# Fitting a minibinder to a Bacillus AMP-binding enzyme

How does a small protein hold on to a surface that mixes charges, exposed backbone and patches of hydrocarbon? Every polar group it buries gives up water and needs a new partner, while the nonpolar groups need a close fit. That is the problem posed by our target, an AMP-binding enzyme from Bacillus. All the structures and binding effects we discuss come from computation, not measurement.

Here is the target: QIKIRGYRVELGEVSNQLLEHKNVQQAVVIDQVDSNGKKFLCAYIVVDDEKVMGSIREYLAQKLPEYMIPQYFVKLEKLPLTPNGKIDRKVLPEPKLIEDDKSLN

And here is our 85-residue starting binder: GENMVLELQLPLKDESQIPLVEKFGLDYLRNKGFNIDDLRFSFEPKGSGPDFRARVSVFSKSDLTKNEAEAIADLPAELFKEFRQ

The binder's first strand pairs with the backbone of target Gln25. Side chains from its sheet reach target Leu19 and Glu20, on a helix, and Lys22 just beyond. Its second helix and the preceding loop face the target loop running from Lys78 to Gly85. We build each variant on the best design so far and compare it with that design.

## The first strand and the target loop

We begin with p.Gln9Glu/p.Thr65Asp, and the computed call is far worse. Binder Gln9 hydrogen-bonds to the backbone of target Leu19, while binder Thr65, in a loop, only grazes target Pro83. The variant cannot be placed reliably. Glutamate lacks glutamine's hydrogen-bond donor, which could matter, but either new charge might be responsible.

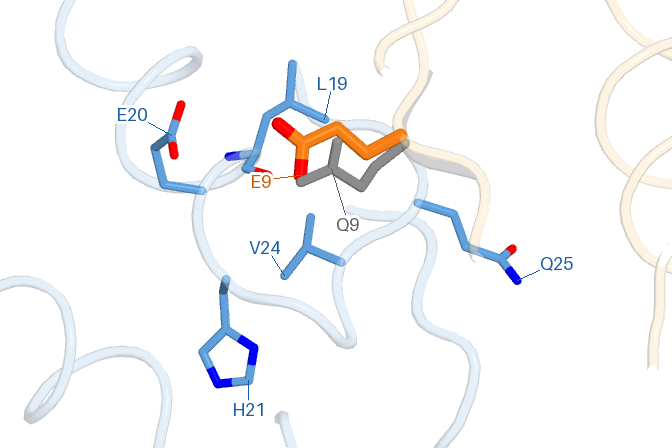
Here p.Gln9Glu is overlaid on the earlier pose near target Leu19 and Gln25, with the old side chain gray, the new one orange and target residues blue. Dashes in these pictures mark polar contacts in a single prediction; the text goes by what most predictions agree on, which may be fewer bonds.

If we introduce p.Glu7Leu, we see much looser predicted binding. Binder Glu7, on the first strand, rests against target Leu19, so leucine might seem a natural partner. Yet no dependable complex emerges, leaving no new contacts to explain why.

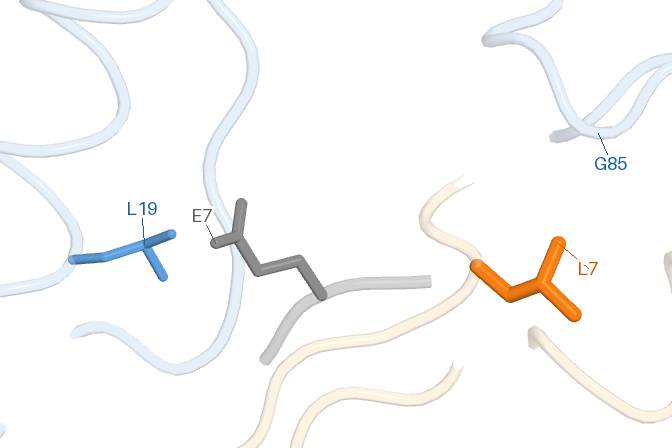
The p.Glu7Leu mutation is overlaid on the earlier pose beside target Leu19 and Gly85.

Taken alone, p.Leu64Phe is predicted to bind far more tightly. This binder loop residue keeps its backbone hydrogen bond to target Pro83, and the new ring lies against target Pro83 and Gly85. Next door, binder Asp63 gains contact and a hydrogen bond with target Asn84. A flat ring plausibly suits the surface that proline and glycine leave accessible. We carry Phe64 forward.

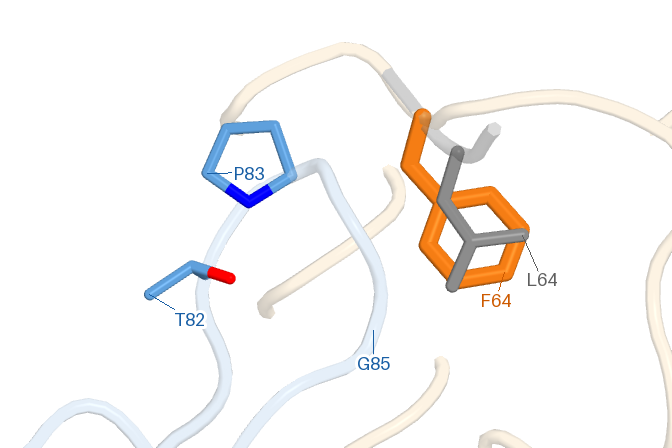
We see p.Leu64Phe with target Thr82, Pro83 and Gly85.

We assess p.Leu6Lys, and the predicted verdict is strongly detrimental. Binder Leu6, on the first strand, only brushes target Gln26 and Leu81, but with lysine the binder finds no convincing position. Perhaps a charge is costly here, or the leucine supports the binder's own fold.

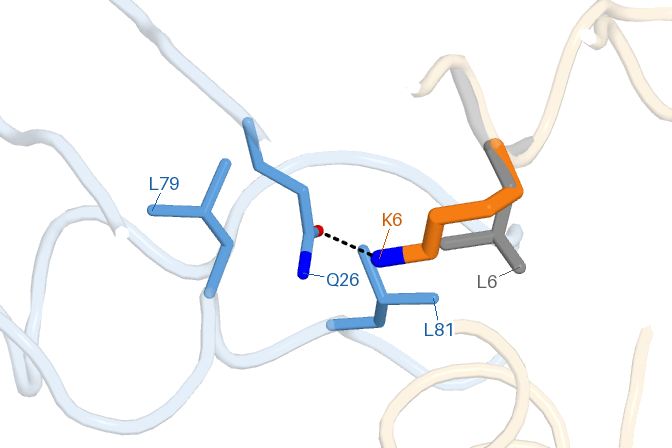
Target Gln26, Leu79 and Leu81 accompany p.Leu6Lys.

For p.Ala73Met, the computed call is worse. Alanine, on the binder's second helix, touches target Leu81, and methionine extends that contact to Leu79 and Pro80. Meanwhile binder Asp63 loses its hydrogen bond to target Asn84, so the longer side chain may shift how the whole loop is held.

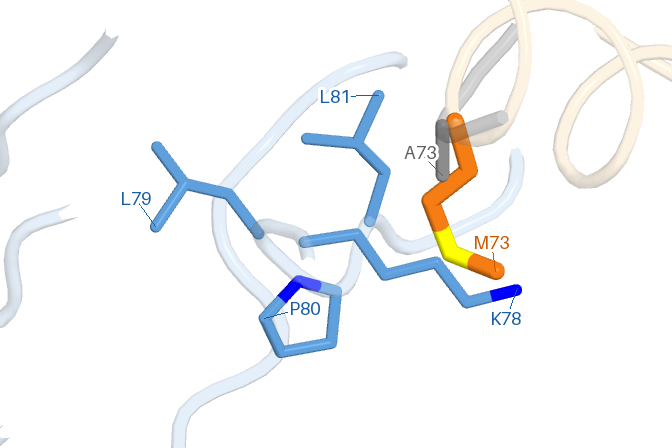
Here is p.Ala73Met beside target Leu79, Pro80 and Leu81.

## The sheet and the end of the target helix

If we introduce p.Gln9Asn/p.Phe34Met, we see tighter predicted binding. Like glutamine, binder Asn9 hydrogen-bonds to the backbone of target Leu19, His21 and Val24 and pairs with Gln25, but its packing moves from Leu19 to Gln25. Binder Arg53 gains contact with target Lys22, while binder Leu8 slips away from target Gln26. Binder loop position 34 makes no lasting contact either way. The shorter amide may fit better, though we cannot separate the mutations. We keep both.

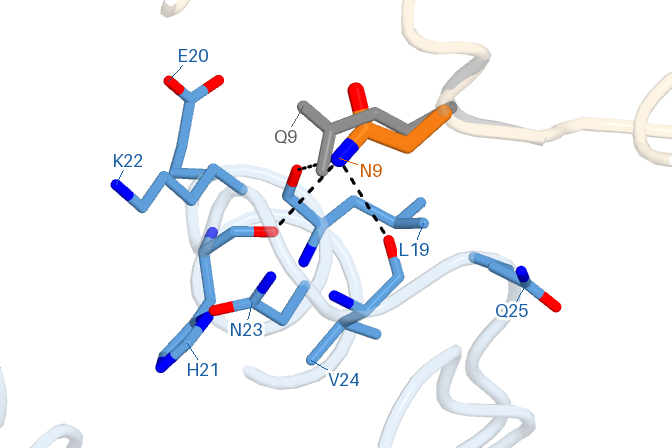
This view shows p.Gln9Asn with target Leu19, His21, Val24 and Gln25.

Taken as a pair, p.Asp51Gln/p.Arg55Tyr is expected to bind far less tightly. Binder loop position 51 loses its salt bridge to target Lys22. On the binder's third strand, Tyr55 touches target Leu19 and Glu20 and bonds to their backbone, but gives up arginine's salt bridge to Glu20 and hydrogen bond to Asn16. The neutral contacts apparently cannot make up for what is lost.

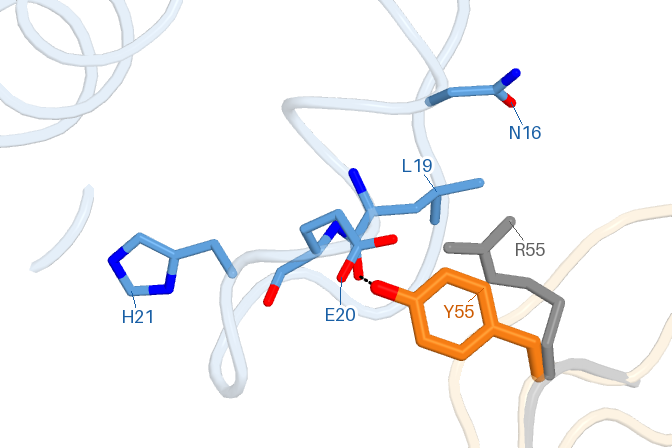
We see p.Arg55Tyr with target Asn16, Leu19 and Glu20.

We assess p.Asp51Trp, and the modelled verdict is strongly detrimental. A large ring replaces the binder aspartate that pairs with target Lys22, and no trustworthy arrangement remains. Tryptophan's bulk may be hard to accommodate in this loop.

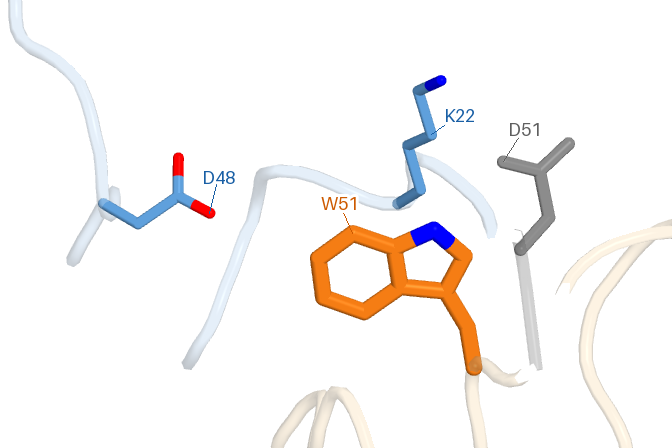
The p.Asp51Trp mutation is overlaid on the earlier pose near target Lys22 and Asp48.

## Around target Gln26 and Leu81

For p.Leu8Phe/p.Ile72Met, the computed call is better. On the binder's first strand, Phe8 settles against target Gln26, which leucine only skimmed. On its second helix, Met72 keeps isoleucine's contact with target Leu81, and binder Ala69 joins in. Binder Arg55 trades its hydrogen bond to target Asn16 for one to the Leu19 backbone, while binder Asn9 loses its bond to target His21 and its packing against Gln25. Fuller nonpolar packing may outweigh those losses. Both mutations go forward.

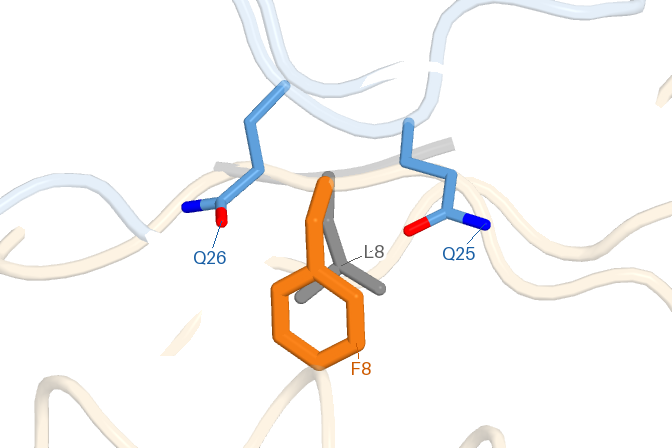
Target Gln25 and Gln26 appear beside p.Leu8Phe.

If we introduce p.Asn9Ala/p.Pro76Ala, we see looser predicted binding. Binder Ala9 still pairs with target Gln25 through its main chain, but a methyl group cannot hydrogen-bond to the backbone of Leu19 and Val24. On the binder's second helix, Ala76 hardly reaches target Gln26, where proline rested. Either loss could contribute.

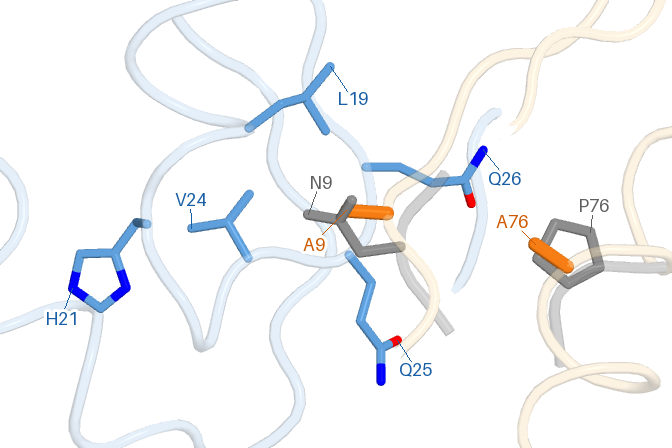
Here is p.Asn9Ala/p.Pro76Ala with target Leu19, Val24, Gln25 and Gln26.

Taken together, the mutations p.Leu6Phe/p.Asp74Ile are predicted to loosen binding greatly. Binder Phe6 now leans on target Leu81. On the binder's second helix, Ile74 touches target Lys78 but cannot form aspartate's salt bridge with it. The cost may lie in that lost charge pair, in crowding at position 6, or in both.

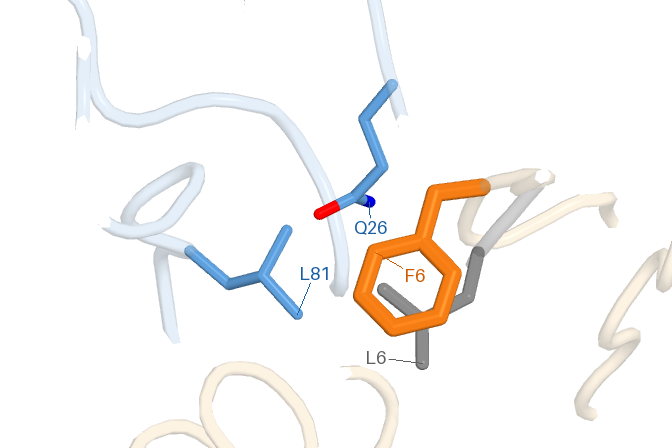
We see p.Leu6Phe with target Gln26 and Leu81.

## The rim and neighboring contacts

We assess p.Asn3Ser/p.Met34Phe, and the predicted verdict is inconsequential. Early in the binder's first strand, Ser3 grazes target Lys86, where asparagine had no persistent partner, and binder position 34 stays out of contact. Restoring Phe34 without evident cost hints that Asn9 mattered more in the earlier pair. We keep Asn3 and Met34.

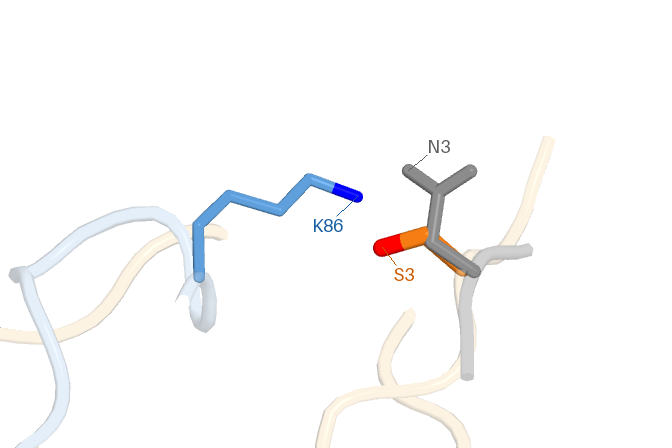
Target Lys86 is drawn with p.Asn3Ser.

For p.Glu7Phe/p.Ala73Asp, the computed call is far worse. The original binder residues touch target Leu19 and Leu81 respectively, and the variant has no credible placement. A carboxylate against leucine is probably unfavorable, but replacing Glu7 was damaging before, so we cannot assign the blame.

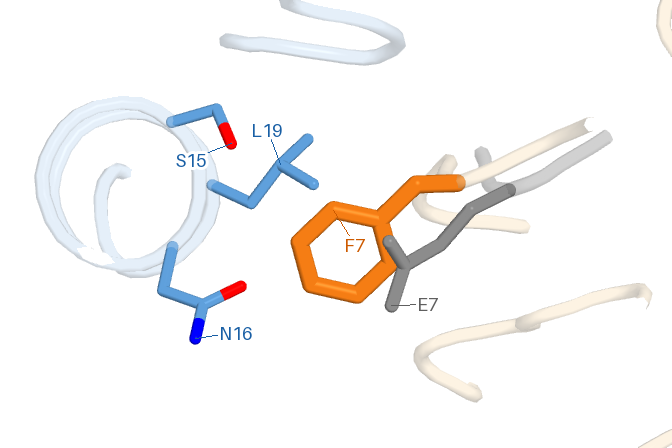
The p.Glu7Phe mutation is overlaid on the earlier pose near target Ser15, Asn16 and Leu19.

If we introduce p.Pro11Met, predicted binding holds steady. Proline, on the binder's first strand, skims target Asp48, and methionine skims target Lys22. Neither seems engaged enough to matter, and Pro11 stays.

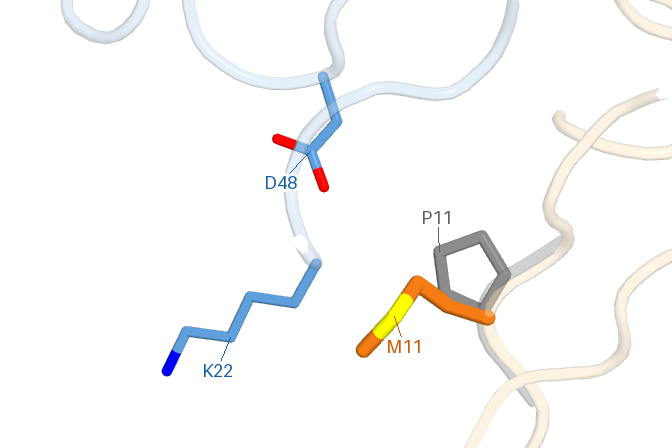
This view shows p.Pro11Met with target Lys22 and Asp48.

Taken alone, p.Ala69His is expected to bind far less tightly than the best design so far. Binder Ala69, on the second helix, sits against target Leu81, and with histidine the complex becomes uncertain. A space suited to a methyl group probably cannot take a polar ring.

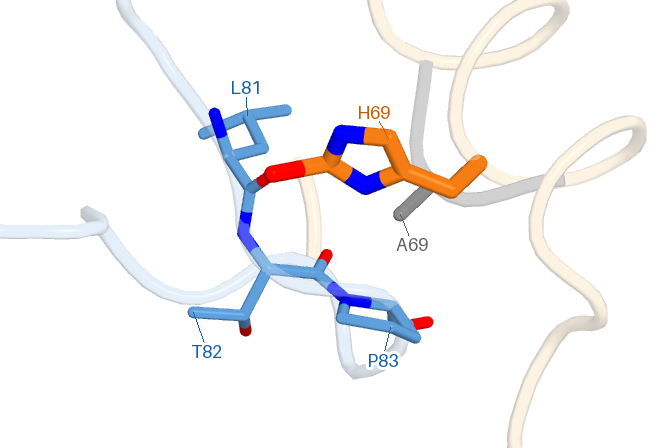
Here is p.Ala69His beside target Leu81, Thr82 and Pro83.

We assess p.Asp51Gln/p.Glu70Asp, and the modelled verdict is no real difference, so neither is kept. Binder Gln51 lies against target Lys22 without a salt bridge, and binder helix position 70 loses a faint contact with target Lys78. The Lys22 bridge therefore looks dispensable. That points to Tyr55 as the likelier problem in the earlier Gln51 variant, although we never see it alone.

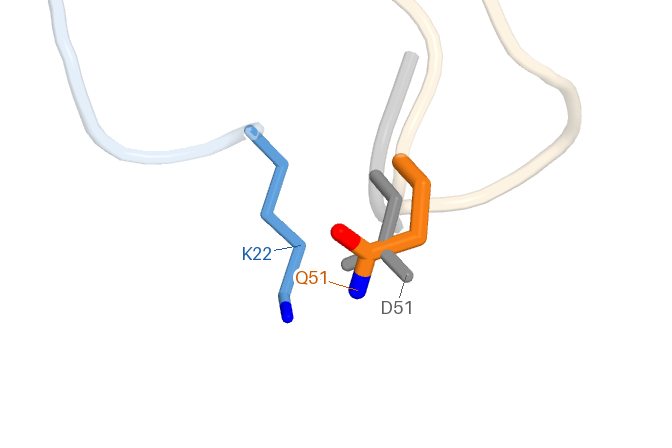
We see p.Asp51Gln with target Lys22.

For p.Phe8Thr/p.Asp63Leu, the computed call is far worse. Binder Thr8 still touches target Gln26 and adds a hydrogen bond to the Gln25 backbone. In the binder loop, Leu63 presses on target Asn84, which aspartate by now only brushes. Binder Asn9 regains its bond to target His21, while binder Arg55 loses its bond to target Leu19. These contacts do not readily explain so large a drop.

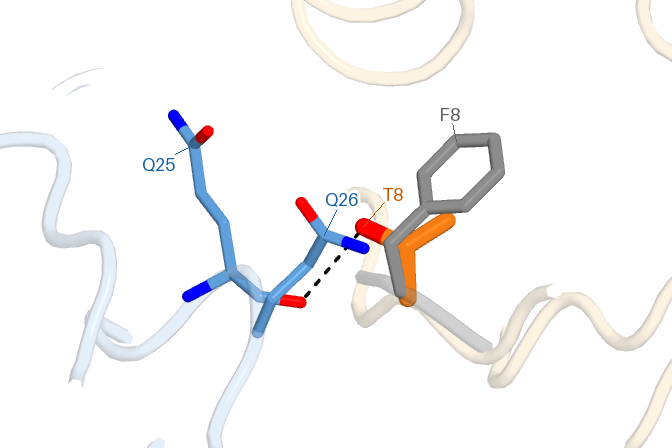
Target Gln25 and Gln26 accompany p.Phe8Thr.

## The whole interface

The best design overall carries p.Leu8Phe/p.Gln9Asn/p.Phe34Met/p.Leu64Phe/p.Ile72Met. Its interface is modelled with confidence, and it is predicted to bind far better than the start.

Its sequence is: GENMVLEFNLPLKDESQIPLVEKFGLDYLRNKGMNIDDLRFSFEPKGSGPDFRARVSVFSKSDFTKNEAEAMADLPAELFKEFRQ

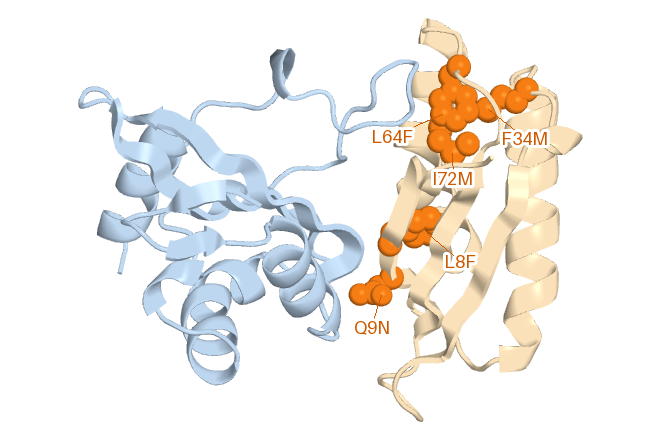
The final complex shows the target in pale blue and the binder in pale orange, with side chains that differ from the start as orange spheres.

So what does this target want? The predictions most clearly favor an aromatic ring at binder position 64, against target Pro83 and Gly85. Along the strand paired with target Gln25, they favor a short amide at binder position 9 to bond with exposed backbone, and phenylalanine at 8 over target Gln26. Around target Leu81, they favor small alanines at binder positions 69 and 73, with methionine at 72. The evidence for positions 8, 9 and 72 comes only from paired mutations.

The favored design also matches charges, with binder Lys46 and Arg55 facing target Glu20, and binder Asp74 facing target Lys78. Binder position 51 appears to accept either aspartate or glutamine. On the binder, the predictions argue against tryptophan at 51, lysine at 6, hydrophobic replacements for Glu7, and extra bulk at 69 or 73, even when that bulk touches more of the target.